Client: A phenylalanine flanked by leucine and glycine stands out in this site on the anti-sigma factor antagonist from Zooshikella. How does the starting minibinder meet it?

Target: MFIEGNFPSSLCITYKFNDQDVIAFKSDLDIKTVQAAHPLIERVIEEADSNVLVDMSAVNFIDSSGITALLYLYKRLIKANRTLSLIGVKEQPLHLLHLFGVNQVLTFYDSLDTCIQALSSPVNQV

Starting design: PRRRRRRRRRRAARAARRIERLMRRGVSKGAILRSLIDVFNEDDEELFDALIDFLLEELLRRQA

Backbone model:
């Protein structure tokens, strides 16, 4: 699939995928990345009305600044009846997000493909 | 300024102790997080950051 996004920073990019807004982080999710991503995050919140996917498959480290940024994004989206899901969370970020219980608040998918399959197959829909 | 920082530290400590009590009583981490997110105010961002930092340290300490 061909995906077209904004001219990216080295730390994060945004694009559309299957009518969803995707924020893809390309580096550690720390204060530096969070500060660089802030304008992109605000743009996704204010200039779109779709659900949001955060692709963390390239993220090998997250700290408290990164967790705060994810929770900030979640808070802004739920006010607008939009959802936030995380993609490709692994290793240290997986352990830390589970430690905080973020997996009890947000939905995690292994990949974009798995996410699309889940959205396309409402097996228990009544 | 020193009084404001001391008051903010007391609020953070009180909130952290409340979180610890809720965790001991079996309240899920997700419910605790949703409660914090509900009270999060952009004007209180420094307090929220301090609470997240404190919670991280406490959860790591308990895991070790």
């Amino acid at each position: 699939m061909f995906i077209e996004g904004n001219f990216p920073s080295s730390l994060c990019i945004t694009y559309k995928f299957n009518d969803q807004d995707v924020i893809a982080f390309k580096s550690d999710l720390d204060i530096k990345t969070v500060q660089a991503a802030h304008p992109l995050i605000e743009r996704v919140i204010e200039e779109a009305d779709s659900n949001v996917l955060v692709d963390m498959s390239a993220v090998n480290f997250i700290d408290s600044s990164g967790i705060t940024a994810l929770l900030y994004l979640y808070k802004r989206l739920i006010k607008a009846n939009r959802t936030l899901s995380l993609i490709g969370v692994k290793e240290q970020p997986l352990h830390l997000l589970h430690l905080f219980g973020v997996n009890q608040v947000l939905t995690f998918y292994d990949s974009l493909d798995t996410c699309i399959q889940a959205l396309s197959s409402p097996v228990n829909q009544v | 300024p020193r009084r404001r920082r001391r008051r903010r530290r007391r609020r953070a400590a009180r909130a952290a102790r409340r979180i610890e009590r809720l965790m001991r009583r079996g309240v899920s981490k997700g419910a605790i997080l949703r409660s914090l997110i509900d009270v999060f105010n952009e004007d209180d961002e420094e307090l929220f950051d301090a609470l997240i930092d404190f919670l991280l340290e406490e959860l790591l300490r308990r895991q070790a």

Consultant: That is target F100, which lies against binder K29 and L33 in helix 2 and I52, L55, L56 and L59 in helix 3. All structures and binding effects here are computed, not measured. Substitutions are always in the binder. Residues we name from 64 upward are the target's, and lower numbers are the binder's unless stated otherwise.

Client: The first trial is L33Y/E42Q/Q63M. L33 sits against F100, G101, V102 and V105, while loop residue E42 grazes Y72 and R76, and Q63 in helix 3 grazes L99. What happens?

Consultant: Computed binding goes down sharply, with no reliable pose. Tyrosine may be too bulky and polar for the leucine's hydrophobic niche, though its effect is not isolated. The start remains the working design, the baseline for each trial until something improves on it.

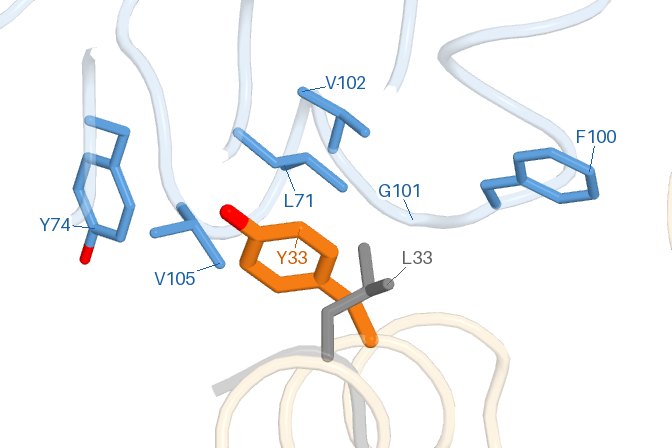
L33Y near target F100, G101, V102 and V105, with the old side chain gray, the new one orange and target residues blue. These views use one predicted model apiece and draw its polar contacts as dashes; the text goes by what most predictions agree on, which may be fewer bonds.

Client: And S28Q/R34A/L59M? Loop residue S28 skims Q104. R34 in helix 2 hydrogen-bonds to the Q104 backbone and touches V105, and L59 rests on L99 and F100.

Consultant: Computed binding goes down, and the binder's placement becomes uncertain. Alanine cannot reproduce arginine's reach or side-chain hydrogen bonding, which may contribute.

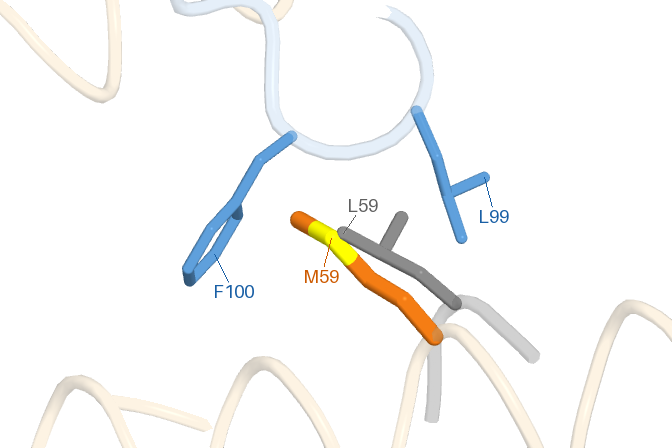
L59M beside target L99 and F100.

Client: What about L56N/L59I? L56 contacts S64, L96 and F100, next to L59 on L99 and F100.

Consultant: The pair sends computed binding down, leaving no dependable pose. A polar asparagine and a differently branched isoleucine may cover this hydrophobic patch less well.

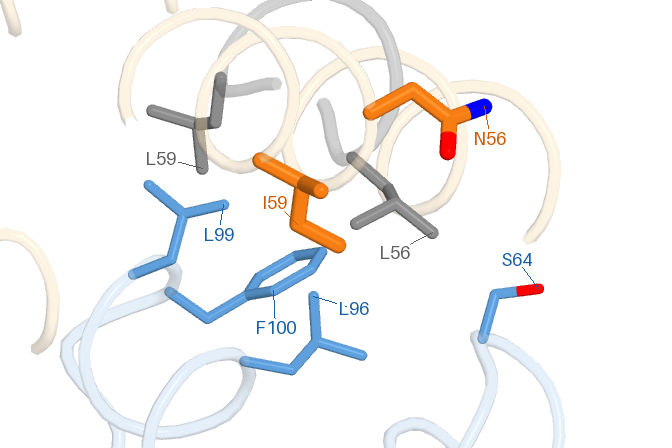
L56N/L59I overlaid on the earlier pose, with target S64, L96, L99 and F100.

Client: Next is K29E/E42Y. K29 hydrogen-bonds to the L99 backbone and lies along F100 and G101, while E42 only brushes Y72 and R76.

Consultant: Computed binding goes far down, and no clear arrangement emerges. Glutamate cannot donate a hydrogen bond to a backbone carbonyl as lysine can, a plausible cause, although the tyrosine could also matter.

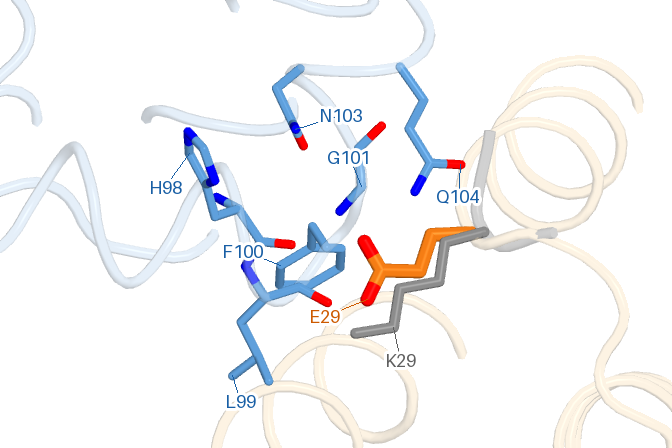
K29E overlaid on the earlier pose, near target L99, F100 and G101.

Client: How does I52V/L55M fare? Both original residues touch F100 from helix 3.

Consultant: Computed binding goes up, and this becomes the working design. Both new residues keep F100, V52 adds I67 and T68, and Q63 now rests on L99. The smaller valine may let the helix settle closer, but methionine could share the credit.

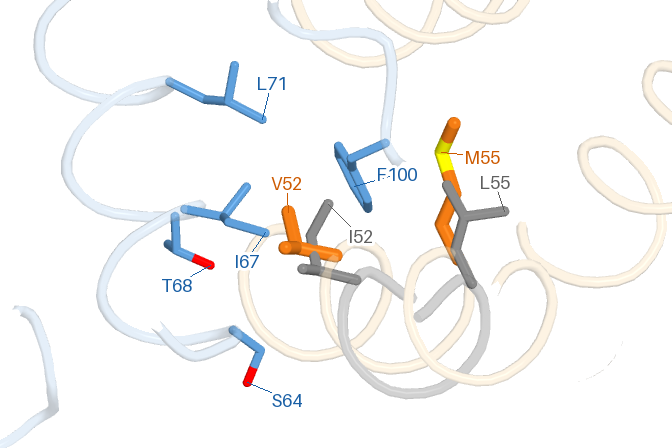
I52V/L55M among target I67, T68 and F100.

Client: Then E45D/L59K? In helix 3, E45 lies against Y72, and L59 against L99 and F100.

Consultant: Down goes computed binding, by a large margin and without a trustworthy pose. Placing a charge against those hydrophobic side chains is probably costly, though shortening E45 may contribute.

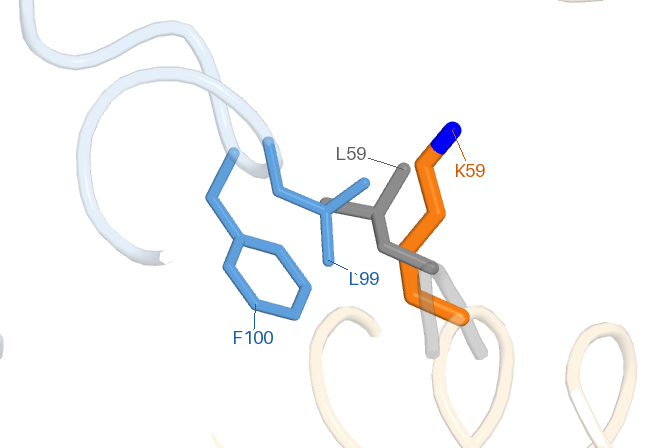
L59K beside target L99 and F100.

Client: What of E42L/V52A? E42 now forms a salt bridge with R76, and V52 meets I67, T68 and F100.

Consultant: Computed binding goes down steeply, and the complex is poorly defined. Leucine cannot form a salt bridge and alanine fills less space, so either loss could be responsible.

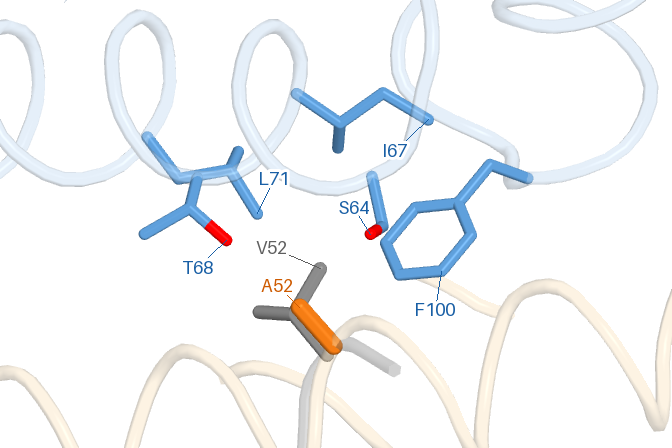
V52A overlaid on the earlier pose, with target I67, T68 and F100.

Client: E42D/F48N changes that same partner of R76, along with a helix 3 phenylalanine lying on T68 and L71. The result?

Consultant: Computed binding goes up greatly, and both substitutions enter the working design. D42 touches Y72 and forms salt bridges with K75 and K79. N48 hardly reaches T68, but loop residue F40 gains T68 and L71, and I37 in helix 2 gains L71. Some contacts disappear, including K29 with F100 and L56 with S64. Perhaps the shorter acid suits the lysines while removing the ring makes room for F40.

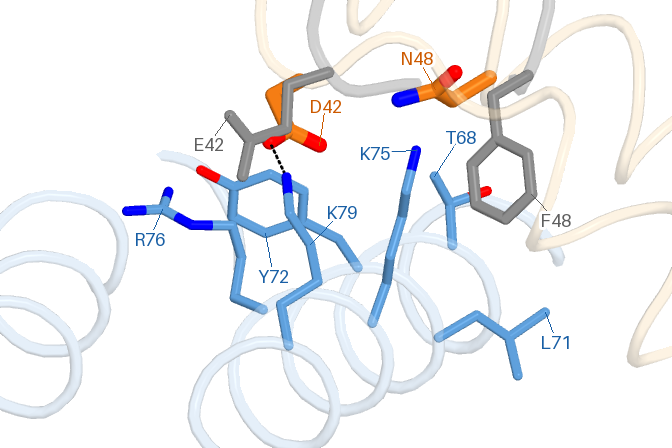
E42D/F48N with target T68, L71, Y72, K75, R76 and K79.

Client: And K29R/E45F? K29 bonds to the L99 backbone and touches G101, and E45 now hydrogen-bonds to target H38.

Consultant: Computed binding holds about level, so neither is kept. F45 spreads over target I31, V34, S65 and T68, whereas R29 loses the backbone bond and only skims the surface. A gain and a loss may be cancelling.

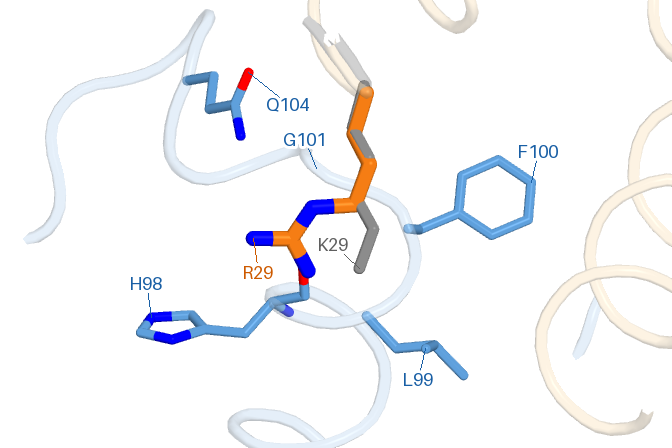
K29R near target H98, L99, F100, G101 and Q104.

Client: What about L36A/V52T/L56Q? L36 in helix 2 grazes L71, V52 nestles among S64, I67, T68 and F100, and L56 touches F100.

Consultant: This trial takes computed binding far down, with no settled pose. Threonine resembles valine in shape but brings a hydroxyl beside I67 and F100, where burial may be unfavorable. The other substitutions prevent a firm assignment.

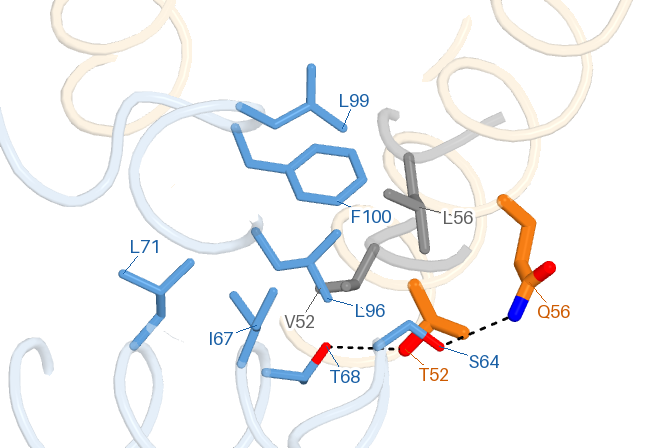
V52T/L56Q with target S64, I67, T68 and F100.

Client: Next, N48L/D49H/L56Q, all in helix 3. N48 brushes T68, D49 hydrogen-bonds to it, and L56 rests on F100.

Consultant: There is little change in computed binding, and the working design stands. L48 reaches T68, L71 and Y72, H49 bonds to S64 and touches S65 and T68, and Q56 keeps F100. However, F40 loses T68 and L71, and L33 loses F100. Positions 40 and 48 may compete for the same surface.

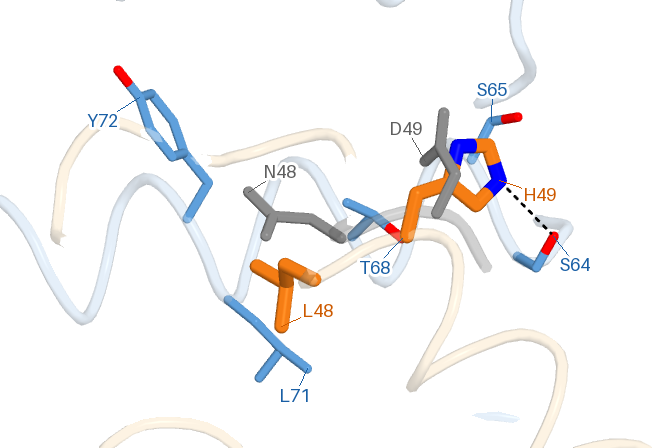
N48L/D49H against target S64, S65, T68, L71 and Y72.

Client: How about F40D/L56Y? F40 contacts T68, L71, Y72 and K75, with its backbone hydrogen-bonded to K75. L56 meets F100.

Consultant: Computed binding goes down heavily, and the binder cannot be placed reliably. A small, charged aspartate is probably a poor replacement for the ring's broad nonpolar face, and tyrosine may add crowding.

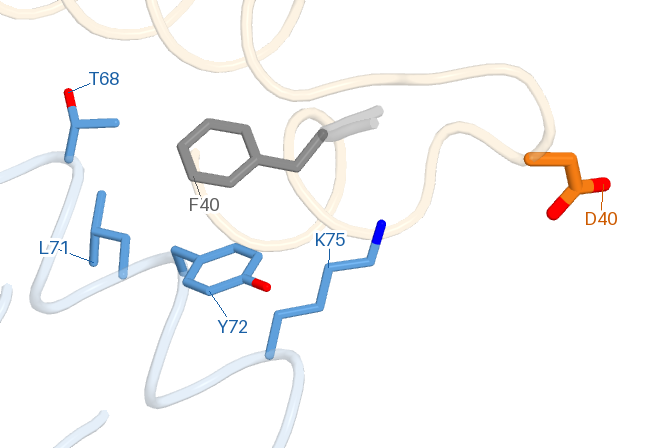
F40D overlaid on the earlier pose, with target T68, L71, Y72 and K75.

Client: And G30I/F40W/N48I? G30 in helix 2 bonds through its backbone to Q104, F40 covers the patch around L71, and N48 skims T68.

Consultant: Together they drive computed binding far down. I30 touches Q104 and V105 without the backbone bond, W40 keeps the ring's neighbors but loses its bond to K75, and I48 scarcely meets T68. I37 also leaves L71. Added bulk may displace the backbone from its hydrogen-bonding positions.

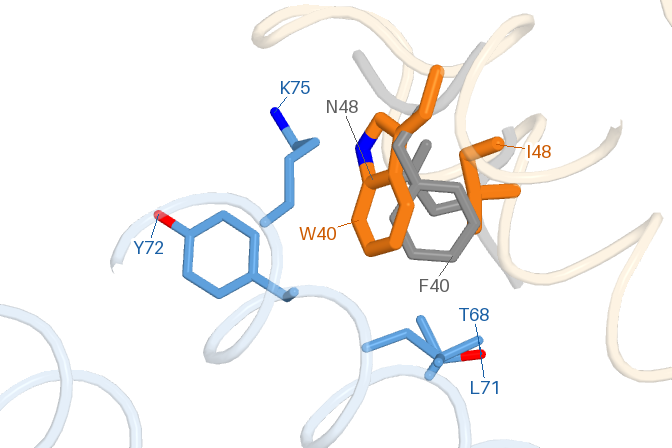
F40W/N48I beside target T68, L71, Y72 and K75.

Client: What does K29L/F40Y/L56F do? K29 bonds to the L99 backbone, F40 spans T68, L71, Y72 and K75, and L56 touches F100.

Consultant: Computed binding goes down a long way. L29 retains G101 but lacks the hydrogen bond, and Y40 loses T68, although F56 adds S64 and L96. Losing lysine's bond or accommodating tyrosine's hydroxyl may outweigh the extra packing.

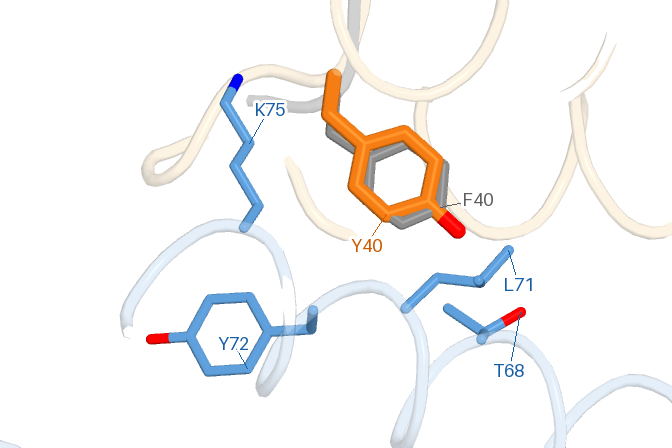
F40Y with target T68, L71, Y72 and K75.

Client: Then E45F/D49F/L56Q? E45 hydrogen-bonds to target H38 and D49 to T68, while L56 lies on F100.

Consultant: Computed binding goes up, and the working design takes all three. F45 covers target I31, V34, S65 and T68, and F49 lies on S64 and S65. Q56 keeps F100 and hydrogen-bonds to S64, replacing binder D53 in that role. Broader nonpolar coverage plausibly helps, but E45F and L56Q each appear in earlier trials without a gain, so the credit belongs to the combination.

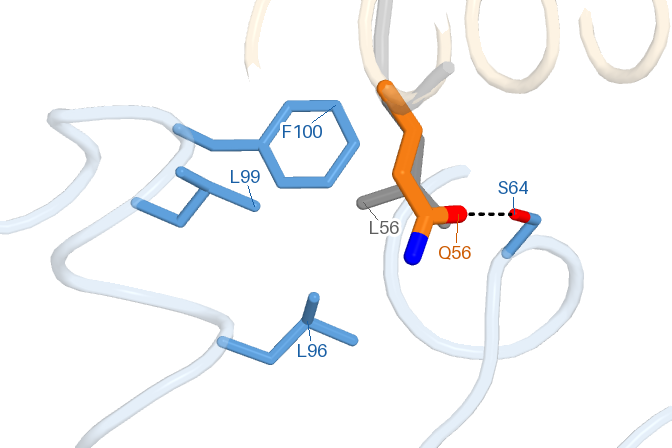
L56Q near target S64, L96, L99 and F100.

Client: What about L33R/F40Y? L33 sits among L71, F100, G101 and V102. F40 touches L71, Y72 and K75, and its backbone bonds to K75.

Consultant: With this pair, computed binding goes sharply down and no convincing pose remains. Arginine probably buries a charge in a hydrophobic niche. F40Y again accompanies a large loss, though never alone.

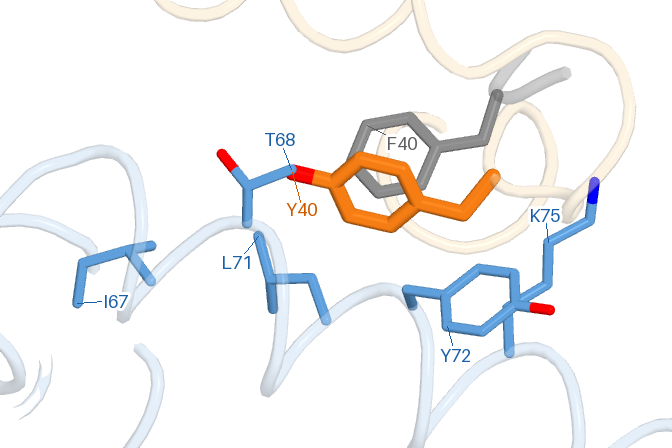
F40Y overlaid on the earlier pose, near target L71, Y72 and K75.

Client: And L36A/F49M? L36 has only a glancing contact with L71, and F49 covers S64 and S65.

Consultant: Computed binding stays roughly the same, and neither is carried forward. A36 has no persistent contact, M49 meets S65 and T68, and the S64 hydrogen bond passes from Q56 back to D53. This suggests that L36 contributes little and position 49 need not be aromatic.

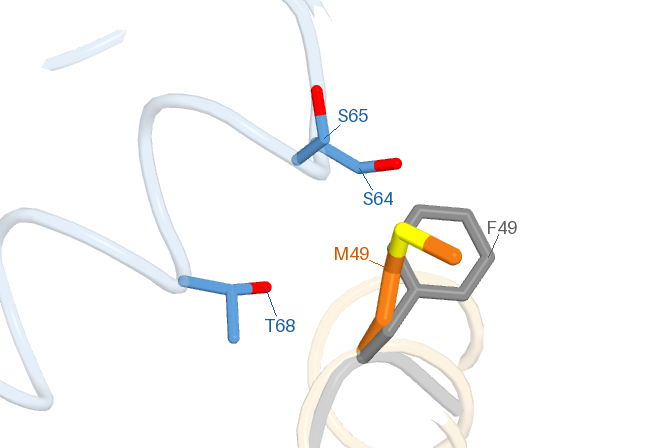
F49M beside target S64, S65 and T68.

Client: How does G30S/N48Y fare? The G30 backbone bonds to Q104, and N48 just reaches T68.

Consultant: It pushes computed binding far down. S30 touches and hydrogen-bonds to Q104, and Y48 bonds to K75, but D42 loses Y72 and its K75 salt bridge. Tyrosine may disrupt the loop's charge pairing, or position 30 may have little room for a side chain.

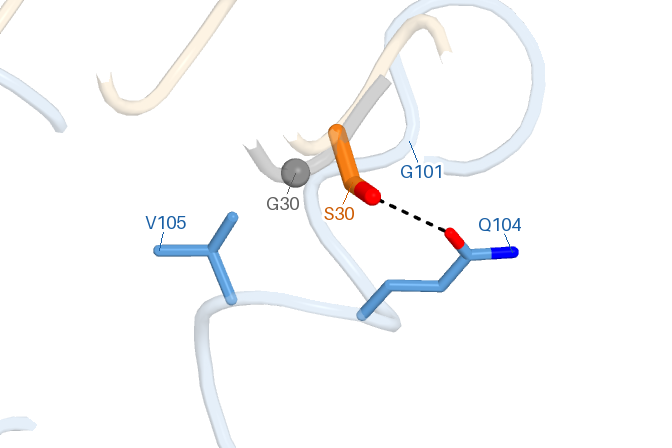
G30S near target G101, Q104 and V105.

Client: What about K29R/F40M? K29 lies along L99, F100 and G101 and bonds to the L99 backbone. F40 rests on L71, Y72 and K75.

Consultant: Computed binding is essentially unchanged, so the working design stays. R29 keeps the hydrogen bond without the packing, and M40 retains L71, Y72 and the backbone bond to K75. That lysine loses its D42 salt bridge but gains bonds to the backbones of binder I37 and D38. Flexible, nonpolar methionine seems a reasonable stand-in for the ring.

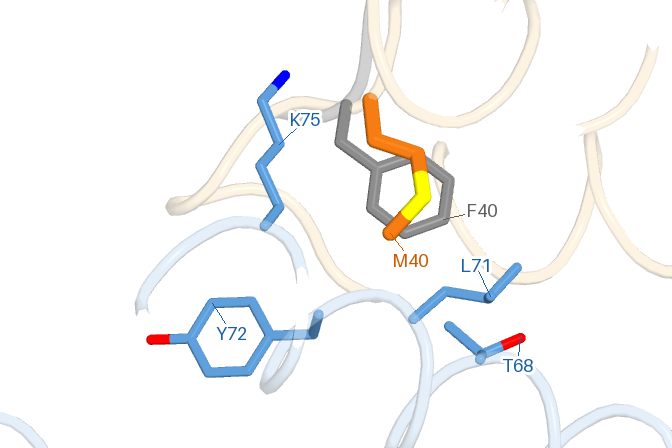
F40M against target T68, L71, Y72 and K75.

Client: Which design is best overall?

Consultant: The one carrying E42D/E45F/F48N/D49F/I52V/L55M/L56Q. Its computed binding is far above the start's, and its interface is predicted with confidence.

Final design: PRRRRRRRRRRAARAARRIERLMRRGVSKGAILRSLIDVFNDDDFELNFALVDFMQEELLRRQA

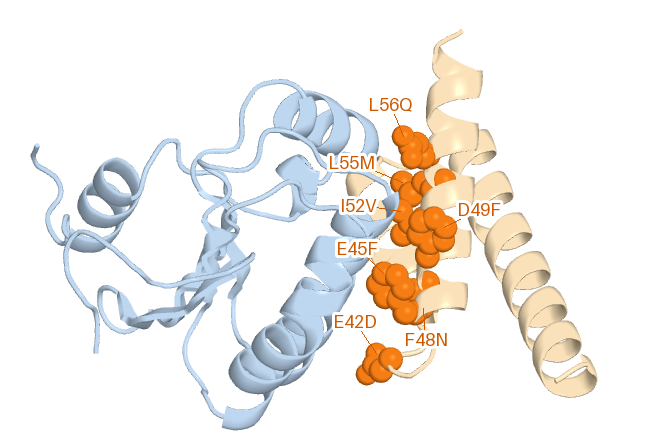
The whole final complex, with the target pale blue, the binder pale orange and side chains that differ from the start as orange spheres.

Client: So what does this target want from a binder?

Consultant: The predictions favor nonpolar side chains around target F100 and its neighbors, supplied by binder L33, V52, M55, L59 and L60, with leucine or glutamine at 56. Alongside, they favor a long hydrogen-bond donor at 29 for the L99 backbone and glycine at 30 beside Q104, with R34 against V105.

Around target L71 and Y72, they favor I37, phenylalanine or methionine at 40, and aspartate at 42 facing K75 and K79, paired with a modest side chain at 48. Phenylalanine at 45 and phenylalanine or methionine at 49 extend coverage toward target I31, V34 and S65.

The warnings are inferences, since every trial combines substitutions. The predictions argue against charge at 33, 40 or 59, an acid or leucine at 29, a side chain at 30, alanine or threonine at 52, tyrosine at 33 or 48, and rings larger than phenylalanine at 40.